# Nanobody mutations at the surface of a YheU family protein

The target is a YheU family protein from Oceanospirillales, possibly a single domain of it. The binder is a 124-residue nanobody, numbered sequentially rather than by an antibody scheme. All structures and binding effects here are computed, and none is measured.

Target sequence: MIIPPNMLEEATLKNLVEEFVTRNGTDNGDDSSLQQRVNAVMNQLALKQVVIVYDDVTETANIVPADTVAMA

Starting nanobody: QVQLQESGGGLVQAGGSLRLSCAASGRTFSNYMMGWFRQAPGKEREFVATVSRRGDFLVYADFVKGRFTLSRDNAKNMVYLQMNSLKPEDTAVYYCGAYQRRGGLYDMDDPDYWGQGTQVTVSS

Here is the predicted structure of the unmutated complex.
Amino acid sequence: MIIPPNMLEEATLKNLVEEFVTRNGTDNGDDSSLQQRVNAVMNQLALKQVVIVYDDVTETANIVPADTVAMA
Amino acid sequence: QVQLQESGGGLVQAGGSLRLSCAASGRTFSNYMMGWFRQAPGKEREFVATVSRRGDFLVYADFVKGRFTLSRDNAKNMVYLQMNSLKPEDTAVYYCGAYQRRGGLYDMDDPDYWGQGTQVTVSS
Repeated sequence: MIIPPNMLEEATLKNLVEEFVTRNGTDNGDDSSLQQRVNAVMNQLALKQVVIVYDDVTETANIVPADTVAMA
Repeated sequence: QVQLQESGGGLVQAGGSLRLSCAASGRTFSNYMMGWFRQAPGKEREFVATVSRRGDFLVYADFVKGRFTLSRDNAKNMVYLQMNSLKPEDTAVYYCGAYQRRGGLYDMDDPDYWGQGTQVTVSS
């Protein structure tokens, strides 16, 4: 299920993005804060470069590249 | 199989509140994501909100966010839609829906089971 970011409550969206950032373990550049990485992903969502997908079997939400999902 | 029955609709003045209920029958209610939809006369049915099986993941249409609150009580096989700050454009028949489909991508607008609907009318 593809979820538009604006259909999530702000706290839910932020927690999802924070989990995505933490899970990917991409801190190999500098002293970027968690918030700076969260903001970068929020911008990618706004630009529709990535999308939110909810899987009701695993009961998880994931952020994946937009070109990996079927168009609605 | 699940059967859904909505209740709690009615006539309310703008700025008022209503609480819709959806009673589900069946042993597997907790296995369904649940949603609310609405259809105004002459318009297509539109998504309002969904809640995950455990109640911990909530999606709201942008036009209701901040005004409507969706919750579920799996012990009672109930889903609730608390509607506050109602506007005349919220006038519609409201439908409860259940999603049986699992895994892969599926459409948020296409639940597998529907209730019969409850009329909500908001007057100015």

The site on the target joins the N-terminal stretch, Met1 to Glu9, with the region from Tyr54 to Ala61. It offers hydrophobic side chains, including Met1, Ile3, Met7 and Tyr54, alongside the acidic Asp56 and Glu59. Each design makes one mutation in the nanobody and is compared with the baseline, the best design so far.

## 1. Arg101 to Ser

Our calculations indicate that Arg101 to Ser is roughly neutral toward complex formation. In CDR3, the arginine only grazes target Asp56, and serine grazes target Asp56 and Val57. Neither is firmly engaged, which may explain why removing a positive charge near an acid costs so little. The baseline stays.

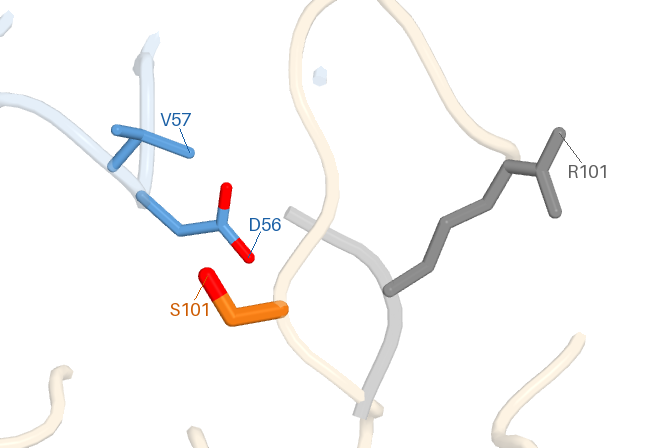
Arg101 to Ser near target Asp56 and Val57, with the old side chain gray, the new one orange and target residues blue. Here and below, any dashes link polar atoms that lie close in one sampled model; some don't hold up in repeat predictions, and the text doesn't count them.

## 2. Phe57 to Leu

Changing Phe57 to Leu leaves the predicted stability of the complex about the same. The CDR2 phenylalanine lies against target Leu8, Thr12, Tyr54 and Ala61, whereas leucine reaches only Tyr54. The contacts do not explain why this loss is tolerated. Phenylalanine is retained.

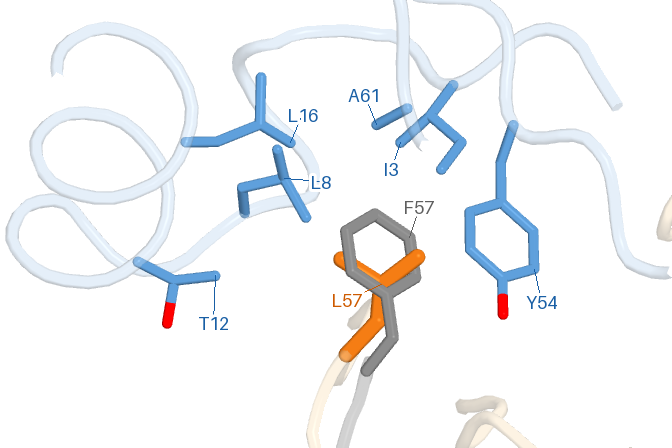
Phe57 to Leu among target Ile3, Leu8, Thr12, Leu16, Tyr54 and Ala61.

## 3. Gly103 to Lys

The Gly103 to Lys variant is predicted to perform on par with the baseline. The backbone of this CDR3 glycine hydrogen-bonds to target Asp56, while lysine finds no lasting partner. Nanobody Arg53 gains a salt bridge to Asp56, perhaps offsetting the loss. The mutation is not kept.

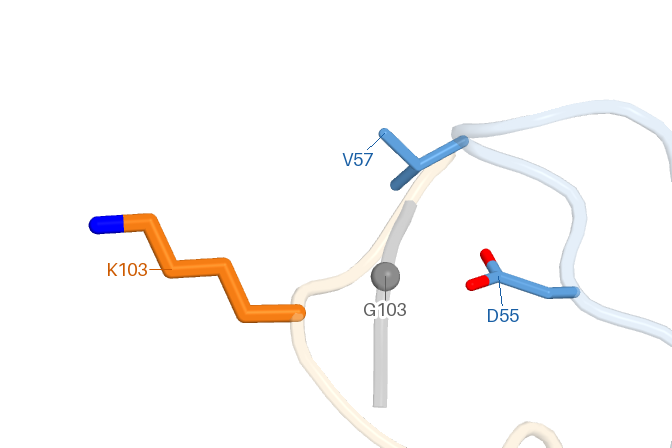
Gly103 to Lys near target Asp55 and Val57.

## 4. Phe57 to Pro

Predicted affinity after Phe57 to Pro stands far below the baseline. The ring that meets target Leu8, Thr12, Tyr54 and Ala61 is gone, and the variant cannot be placed reliably on the target. Proline restricts the backbone and lacks an amide hydrogen, so it may distort CDR2 as well as remove hydrophobic surface. Phenylalanine stays.

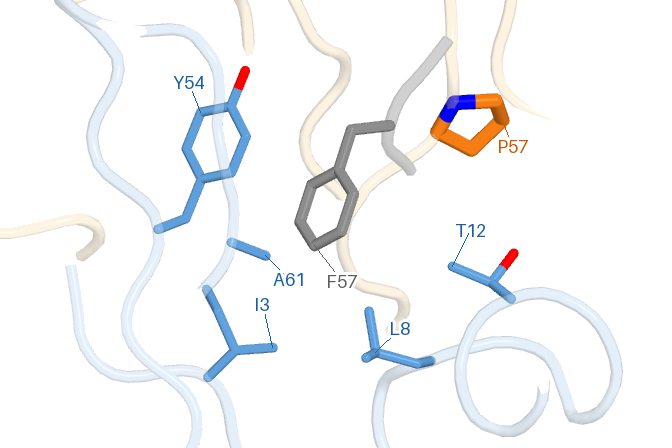
Phe57 to Pro, overlaid on the earlier design's pose, with target Ile3, Leu8, Thr12, Tyr54 and Ala61.

## 5. Met33 to Arg

The next variant, Met33 to Arg, is computed to stabilize binding. The CDR1 methionine rests against target Met1, Tyr54 and Asp56. Arginine keeps the Met1 and Tyr54 contacts and forms a salt bridge with Asp56. Nanobody Ser52 also settles against Tyr54, while nanobody Tyr99 leaves Met1.

Arginine probably suits this mixed surface because it combines a hydrocarbon stem with a charged tip. This design becomes the baseline.

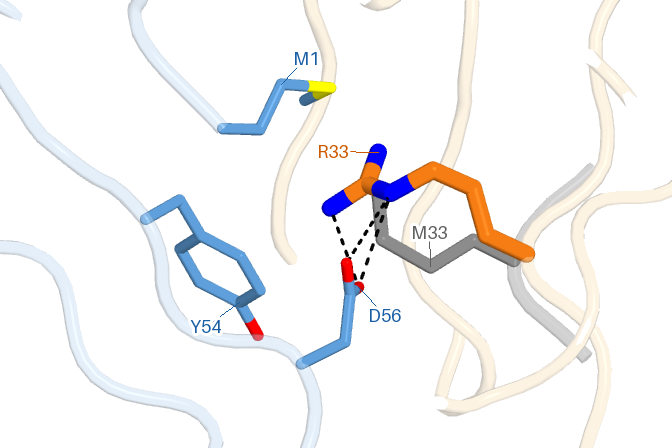
Met33 to Arg beside target Met1, Tyr54 and Asp56.

## 6. Ser52 to Lys

Our calculations indicate that Ser52 to Lys disfavors complex formation. The small CDR2 serine sits against target Tyr54. Lysine keeps that contact, adds a hydrogen bond to it and forms a salt bridge with target Glu59.

Despite these and other gains, nanobody Arg33 loses its packing against Tyr54, and nanobody Arg53 and Arg54 lose theirs against Glu59. The longer side chain may crowd its neighbors. Serine is retained.

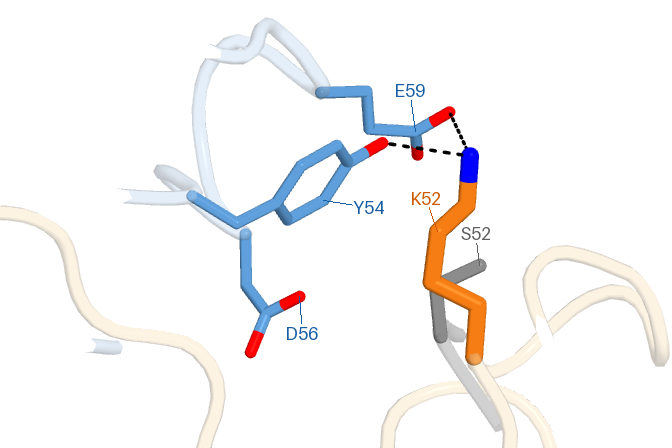
Ser52 to Lys beside target Tyr54, Asp56 and Glu59.

## 7. Arg53 to Glu

Replacing Arg53 with Glu destabilizes the modelled complex. This CDR2 arginine forms a salt bridge with target Glu59. Glutamate hydrogen-bonds to target Tyr54 but places its negative charge close to Glu59, and the bridge from nanobody Arg33 to target Asp56 disappears. Repulsion and the disturbance of that neighboring pair are plausible causes. The baseline is unchanged.

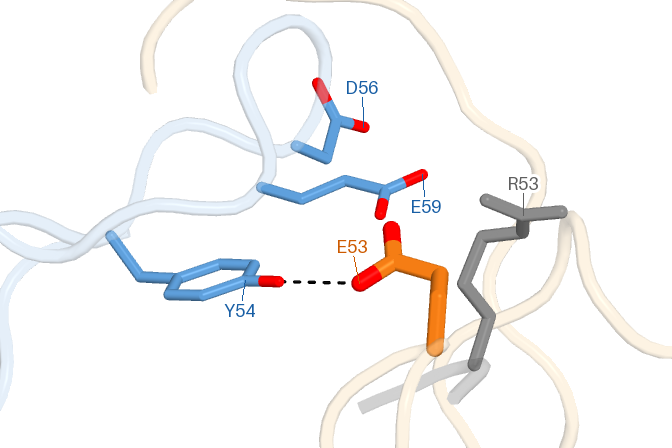
Arg53 to Glu beside target Tyr54, Asp56 and Glu59.

## 8. Arg101 to Val

The Arg101 to Val variant is predicted to perform better than the baseline. Arginine here hydrogen-bonds to the backbone of target Val57, whereas valine nestles against target Asp56 and Val57. Nanobody Arg53 regains hydrogen bonds to the backbone of those residues, and nanobody Arg33 fits more closely against Asp56.

A nonpolar side chain may cover this loop while leaving its polar groups to neighboring arginines. Serine, which only grazes the loop, gives no such gain in the starting design. Val101 joins Arg33 in the baseline.

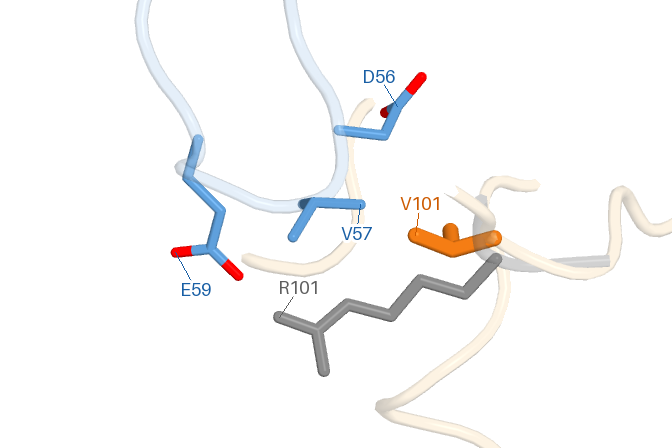
Arg101 to Val beside target Asp56, Val57 and Glu59.

## 9. Phe57 to Tyr

Computed affinity after Phe57 to Tyr falls far below the baseline. Tyrosine keeps the contacts with target Tyr54 and Ala61 but exchanges target Leu8 for Thr12. Its hydroxyl may be poorly accommodated in a largely nonpolar patch, although so modest a change in contacts does not account for the size of the drop. The mutation is dropped.

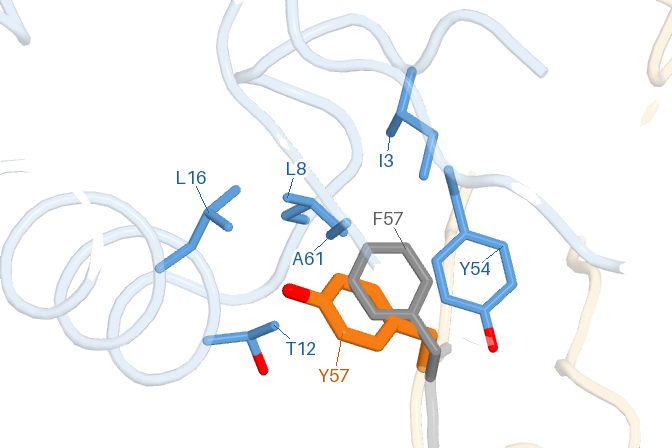
Phe57 to Tyr among target Ile3, Leu8, Thr12, Leu16, Tyr54 and Ala61.

## 10. Arg33 to Met

The reversion of Arg33 to Met is predicted to destabilize binding. Methionine touches target Met1 and Tyr54 but cannot form the salt bridge with target Asp56. The backbone of nanobody Arg102 and Gly103 now hydrogen-bonds to Asp56, apparently without making up the difference, and nanobody Met108 leaves target Met7. Arginine stays.

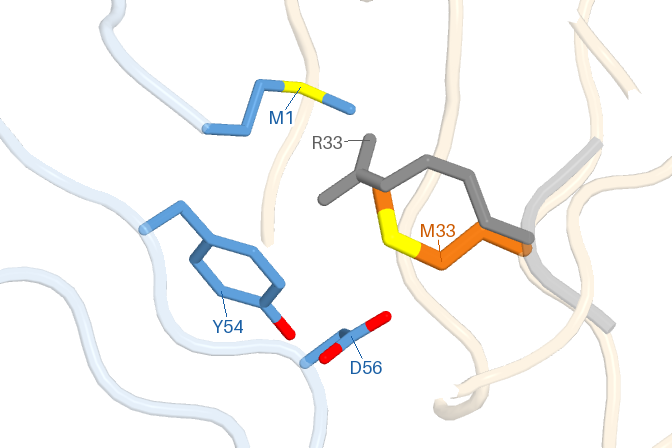
Arg33 to Met beside target Met1, Tyr54 and Asp56.

## 11. Phe57 to Ile

Our calculations indicate that Phe57 to Ile disfavors complex formation. Isoleucine keeps target Tyr54 and reaches target Leu16, but gives up target Leu8 and Ala61. Nanobody Met108 again loses target Met7. Hydrophobicity alone seems insufficient in this baseline, where a flat ring may span the patch better than a branched chain. Phenylalanine remains.

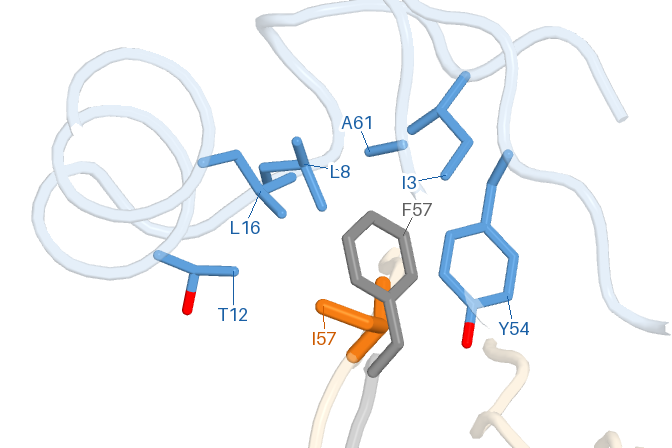
Phe57 to Ile among target Ile3, Leu8, Thr12, Leu16, Tyr54 and Ala61.

## 12. Tyr106 to Gln

Changing Tyr106 to Gln stabilizes the modelled complex. The CDR3 tyrosine lies against target Met1 and Asp56 and hydrogen-bonds to Asp56, while glutamine only brushes them. These contacts do not explain the gain, though the smaller residue might ease crowding around Asp56. Gln106 enters the baseline alongside Arg33 and Val101.

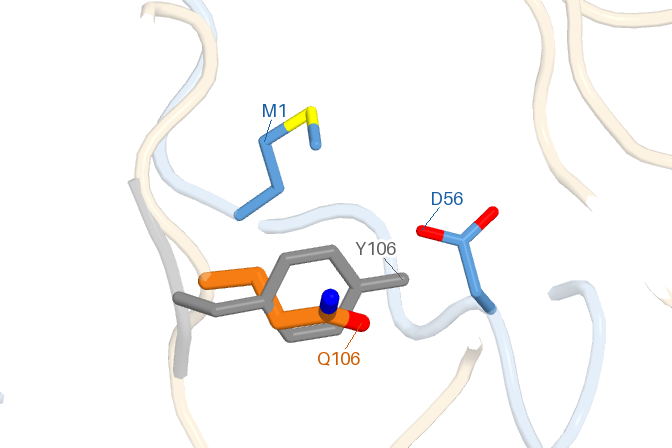
Tyr106 to Gln near target Met1 and Asp56.

## 13. Arg33 to Met

With Gln106 in place, the Arg33 to Met variant is predicted to perform worse than the baseline. Methionine touches target Met1, Tyr54 and Asp56 just as arginine does, but lacks the salt bridge, which points to charge as the important difference. Nanobody Leu105 also loses target Met1, and nanobody Met108 loses target Ile3. Arginine is kept.

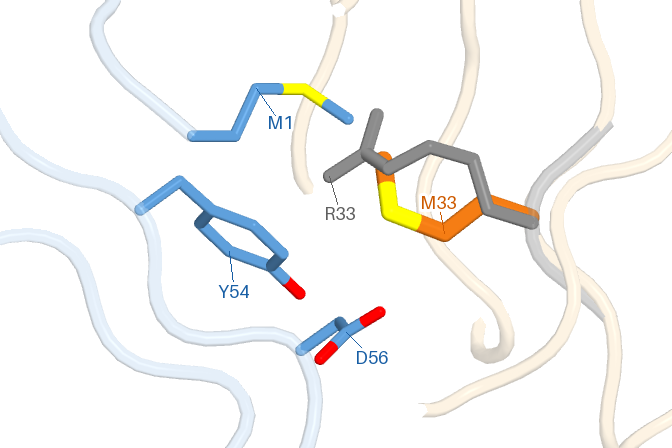
Arg33 to Met in the Gln106 background, beside target Met1, Tyr54 and Asp56.

## 14. Arg33 to Leu

Predicted affinity after Arg33 to Leu stands below the baseline. Leucine meets target Tyr54 and Asp56 but loses both target Met1 and the salt bridge. A new backbone hydrogen bond from nanobody Arg102 to Asp56 does not appear to compensate. As with methionine, a nonpolar side chain seems to meet only part of the need here, and the baseline stays.

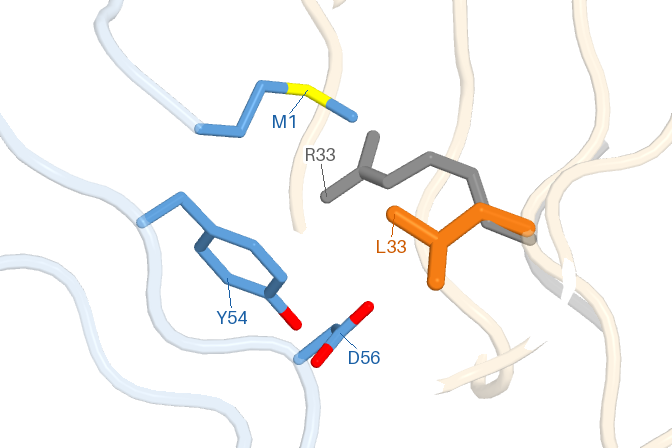
Arg33 to Leu beside target Met1, Tyr54 and Asp56.

## 15. Arg53 to Leu

The next mutation, Arg53 to Leu, is computed to be about neutral for binding. Arginine forms a salt bridge with target Glu59 and hydrogen-bonds to the backbone of target Asp56 and Val57. Leucine merely leans against Asp56.

Polar bonds replace interactions with water, so their net value can be small. The earlier penalty for glutamate therefore probably reflects its negative charge more than the absence of arginine. The baseline keeps Arg53.

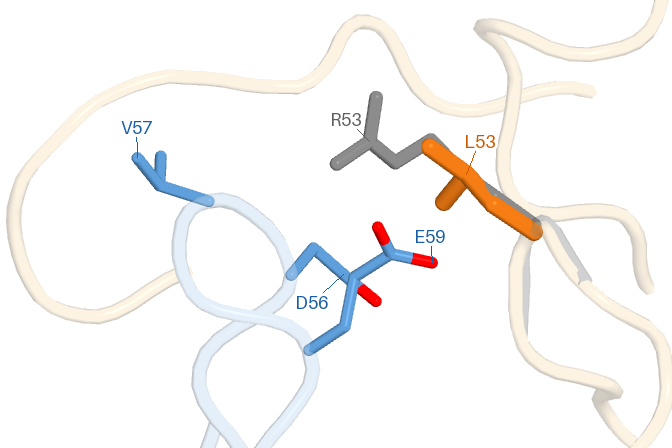
Arg53 to Leu beside target Asp56, Val57 and Glu59.

## 16. Gly103 to Ala

Our calculations indicate that Gly103 to Ala has little effect on complex formation. In this baseline glycine only skims target Val57, and alanine does the same. Together with the lysine result, this suggests a peripheral position whose side chain contributes little. Glycine stays.

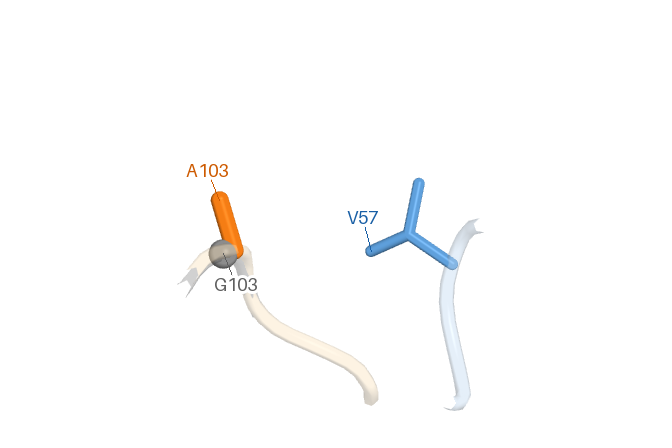
Gly103 to Ala near target Val57.

## 17. Val101 to Leu

Replacing Val101 with Leu leaves predicted stability essentially unchanged. Both side chains rest against target Asp56 and Val57, although nanobody Leu105 loses target Met1 in the variant. The position appears to accept either aliphatic shape, with no benefit from the extra carbon. Valine is retained.

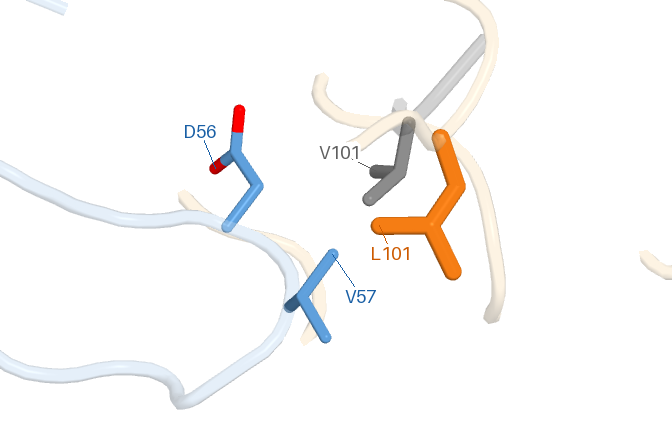
Val101 to Leu beside target Asp56 and Val57.

## 18. Arg54 to Asn

The Arg54 to Asn variant is predicted to perform on par with the baseline. The CDR2 arginine lies against target Glu59 and forms a salt bridge with it. Asparagine stays in contact and supplies a hydrogen bond instead. A neutral donor seems adequate, perhaps because nanobody Arg53 still pairs with that acid. The mutation is not adopted.

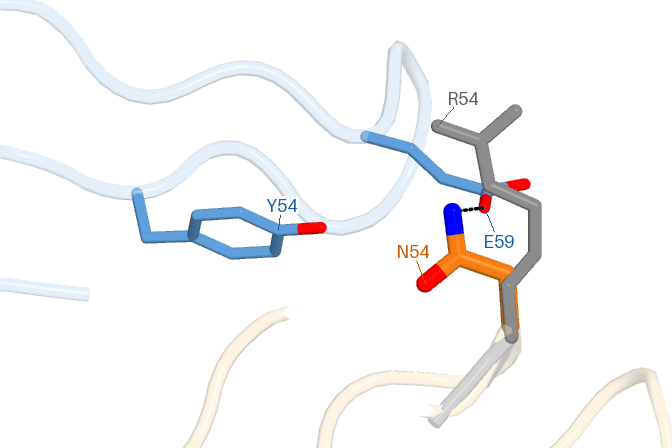
Arg54 to Asn near target Tyr54 and Glu59.

## 19. Phe57 to Leu

Computed affinity after Phe57 to Leu stands below the baseline. Phenylalanine now spans target Ile3, Leu8, Tyr54 and Ala61, while leucine keeps only Tyr54. Nanobody Lys65 and Tyr99 also lose their packing against target Met7 and Met1, respectively.

The same mutation is neutral in the starting design, so the value of the ring appears to depend on the surrounding interface. Phenylalanine stays.

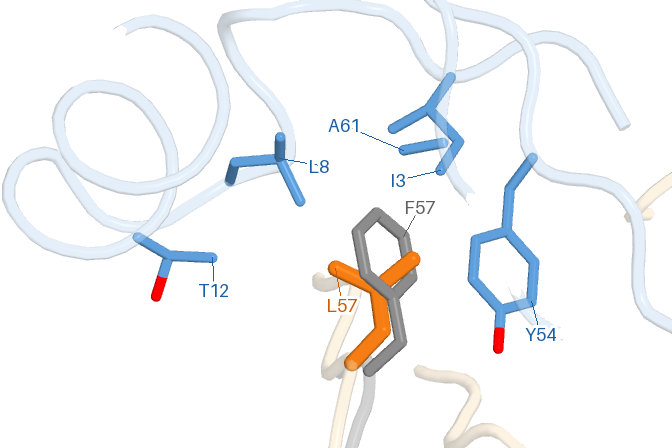
Phe57 to Leu in the later baseline, among target Ile3, Leu8, Thr12, Tyr54 and Ala61.

## The resulting nanobody

The best design overall is design 12, which carries Met33 to Arg, Arg101 to Val and Tyr106 to Gln. It is predicted to bind far better than the starting nanobody, and its interface is modelled with confidence.

Final sequence: QVQLQESGGGLVQAGGSLRLSCAASGRTFSNYRMGWFRQAPGKEREFVATVSRRGDFLVYADFVKGRFTLSRDNAKNMVYLQMNSLKPEDTAVYYCGAYQVRGGLQDMDDPDYWGQGTQVTVSS

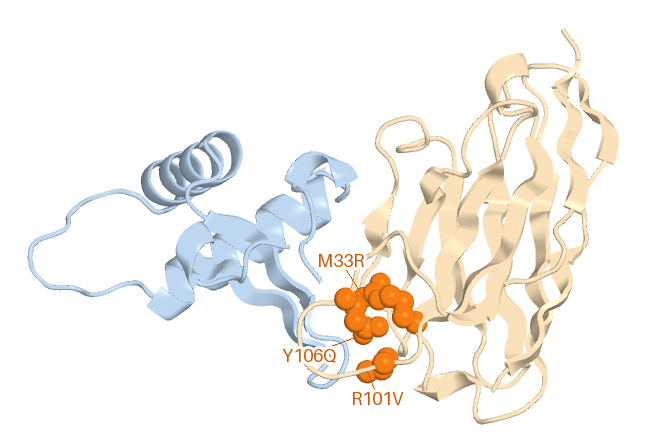
The final complex, with the target pale blue, the nanobody pale orange and side chains that differ from the start as orange spheres.

## What the target asks of a binder

The predictions favor arginine at nanobody position 33, pairing with target Asp56 while touching target Met1 and Tyr54, and phenylalanine at position 57, spanning the hydrophobic patch. They also favor valine or leucine at 101 against target Asp56 and Val57, the small serine over lysine at 52, and glutamine over tyrosine at 106.

The target's N-terminal stretch is further held by nanobody Phe47, Val59, Tyr99, Leu105 and Met108, with hydrogen bonds to its backbone from Tyr60 and Lys65. These positions are not varied, so their preferences are unknown. Positions 53, 54 and 103 tolerate leucine, asparagine and alanine, respectively.

The predictions argue against nonpolar replacements at 33, an acid at 53, and substitutes for phenylalanine at 57, above all proline and tyrosine. They favor a well-placed charge at target Asp56, supported by close nonpolar packing, over simply adding positive residues around the site.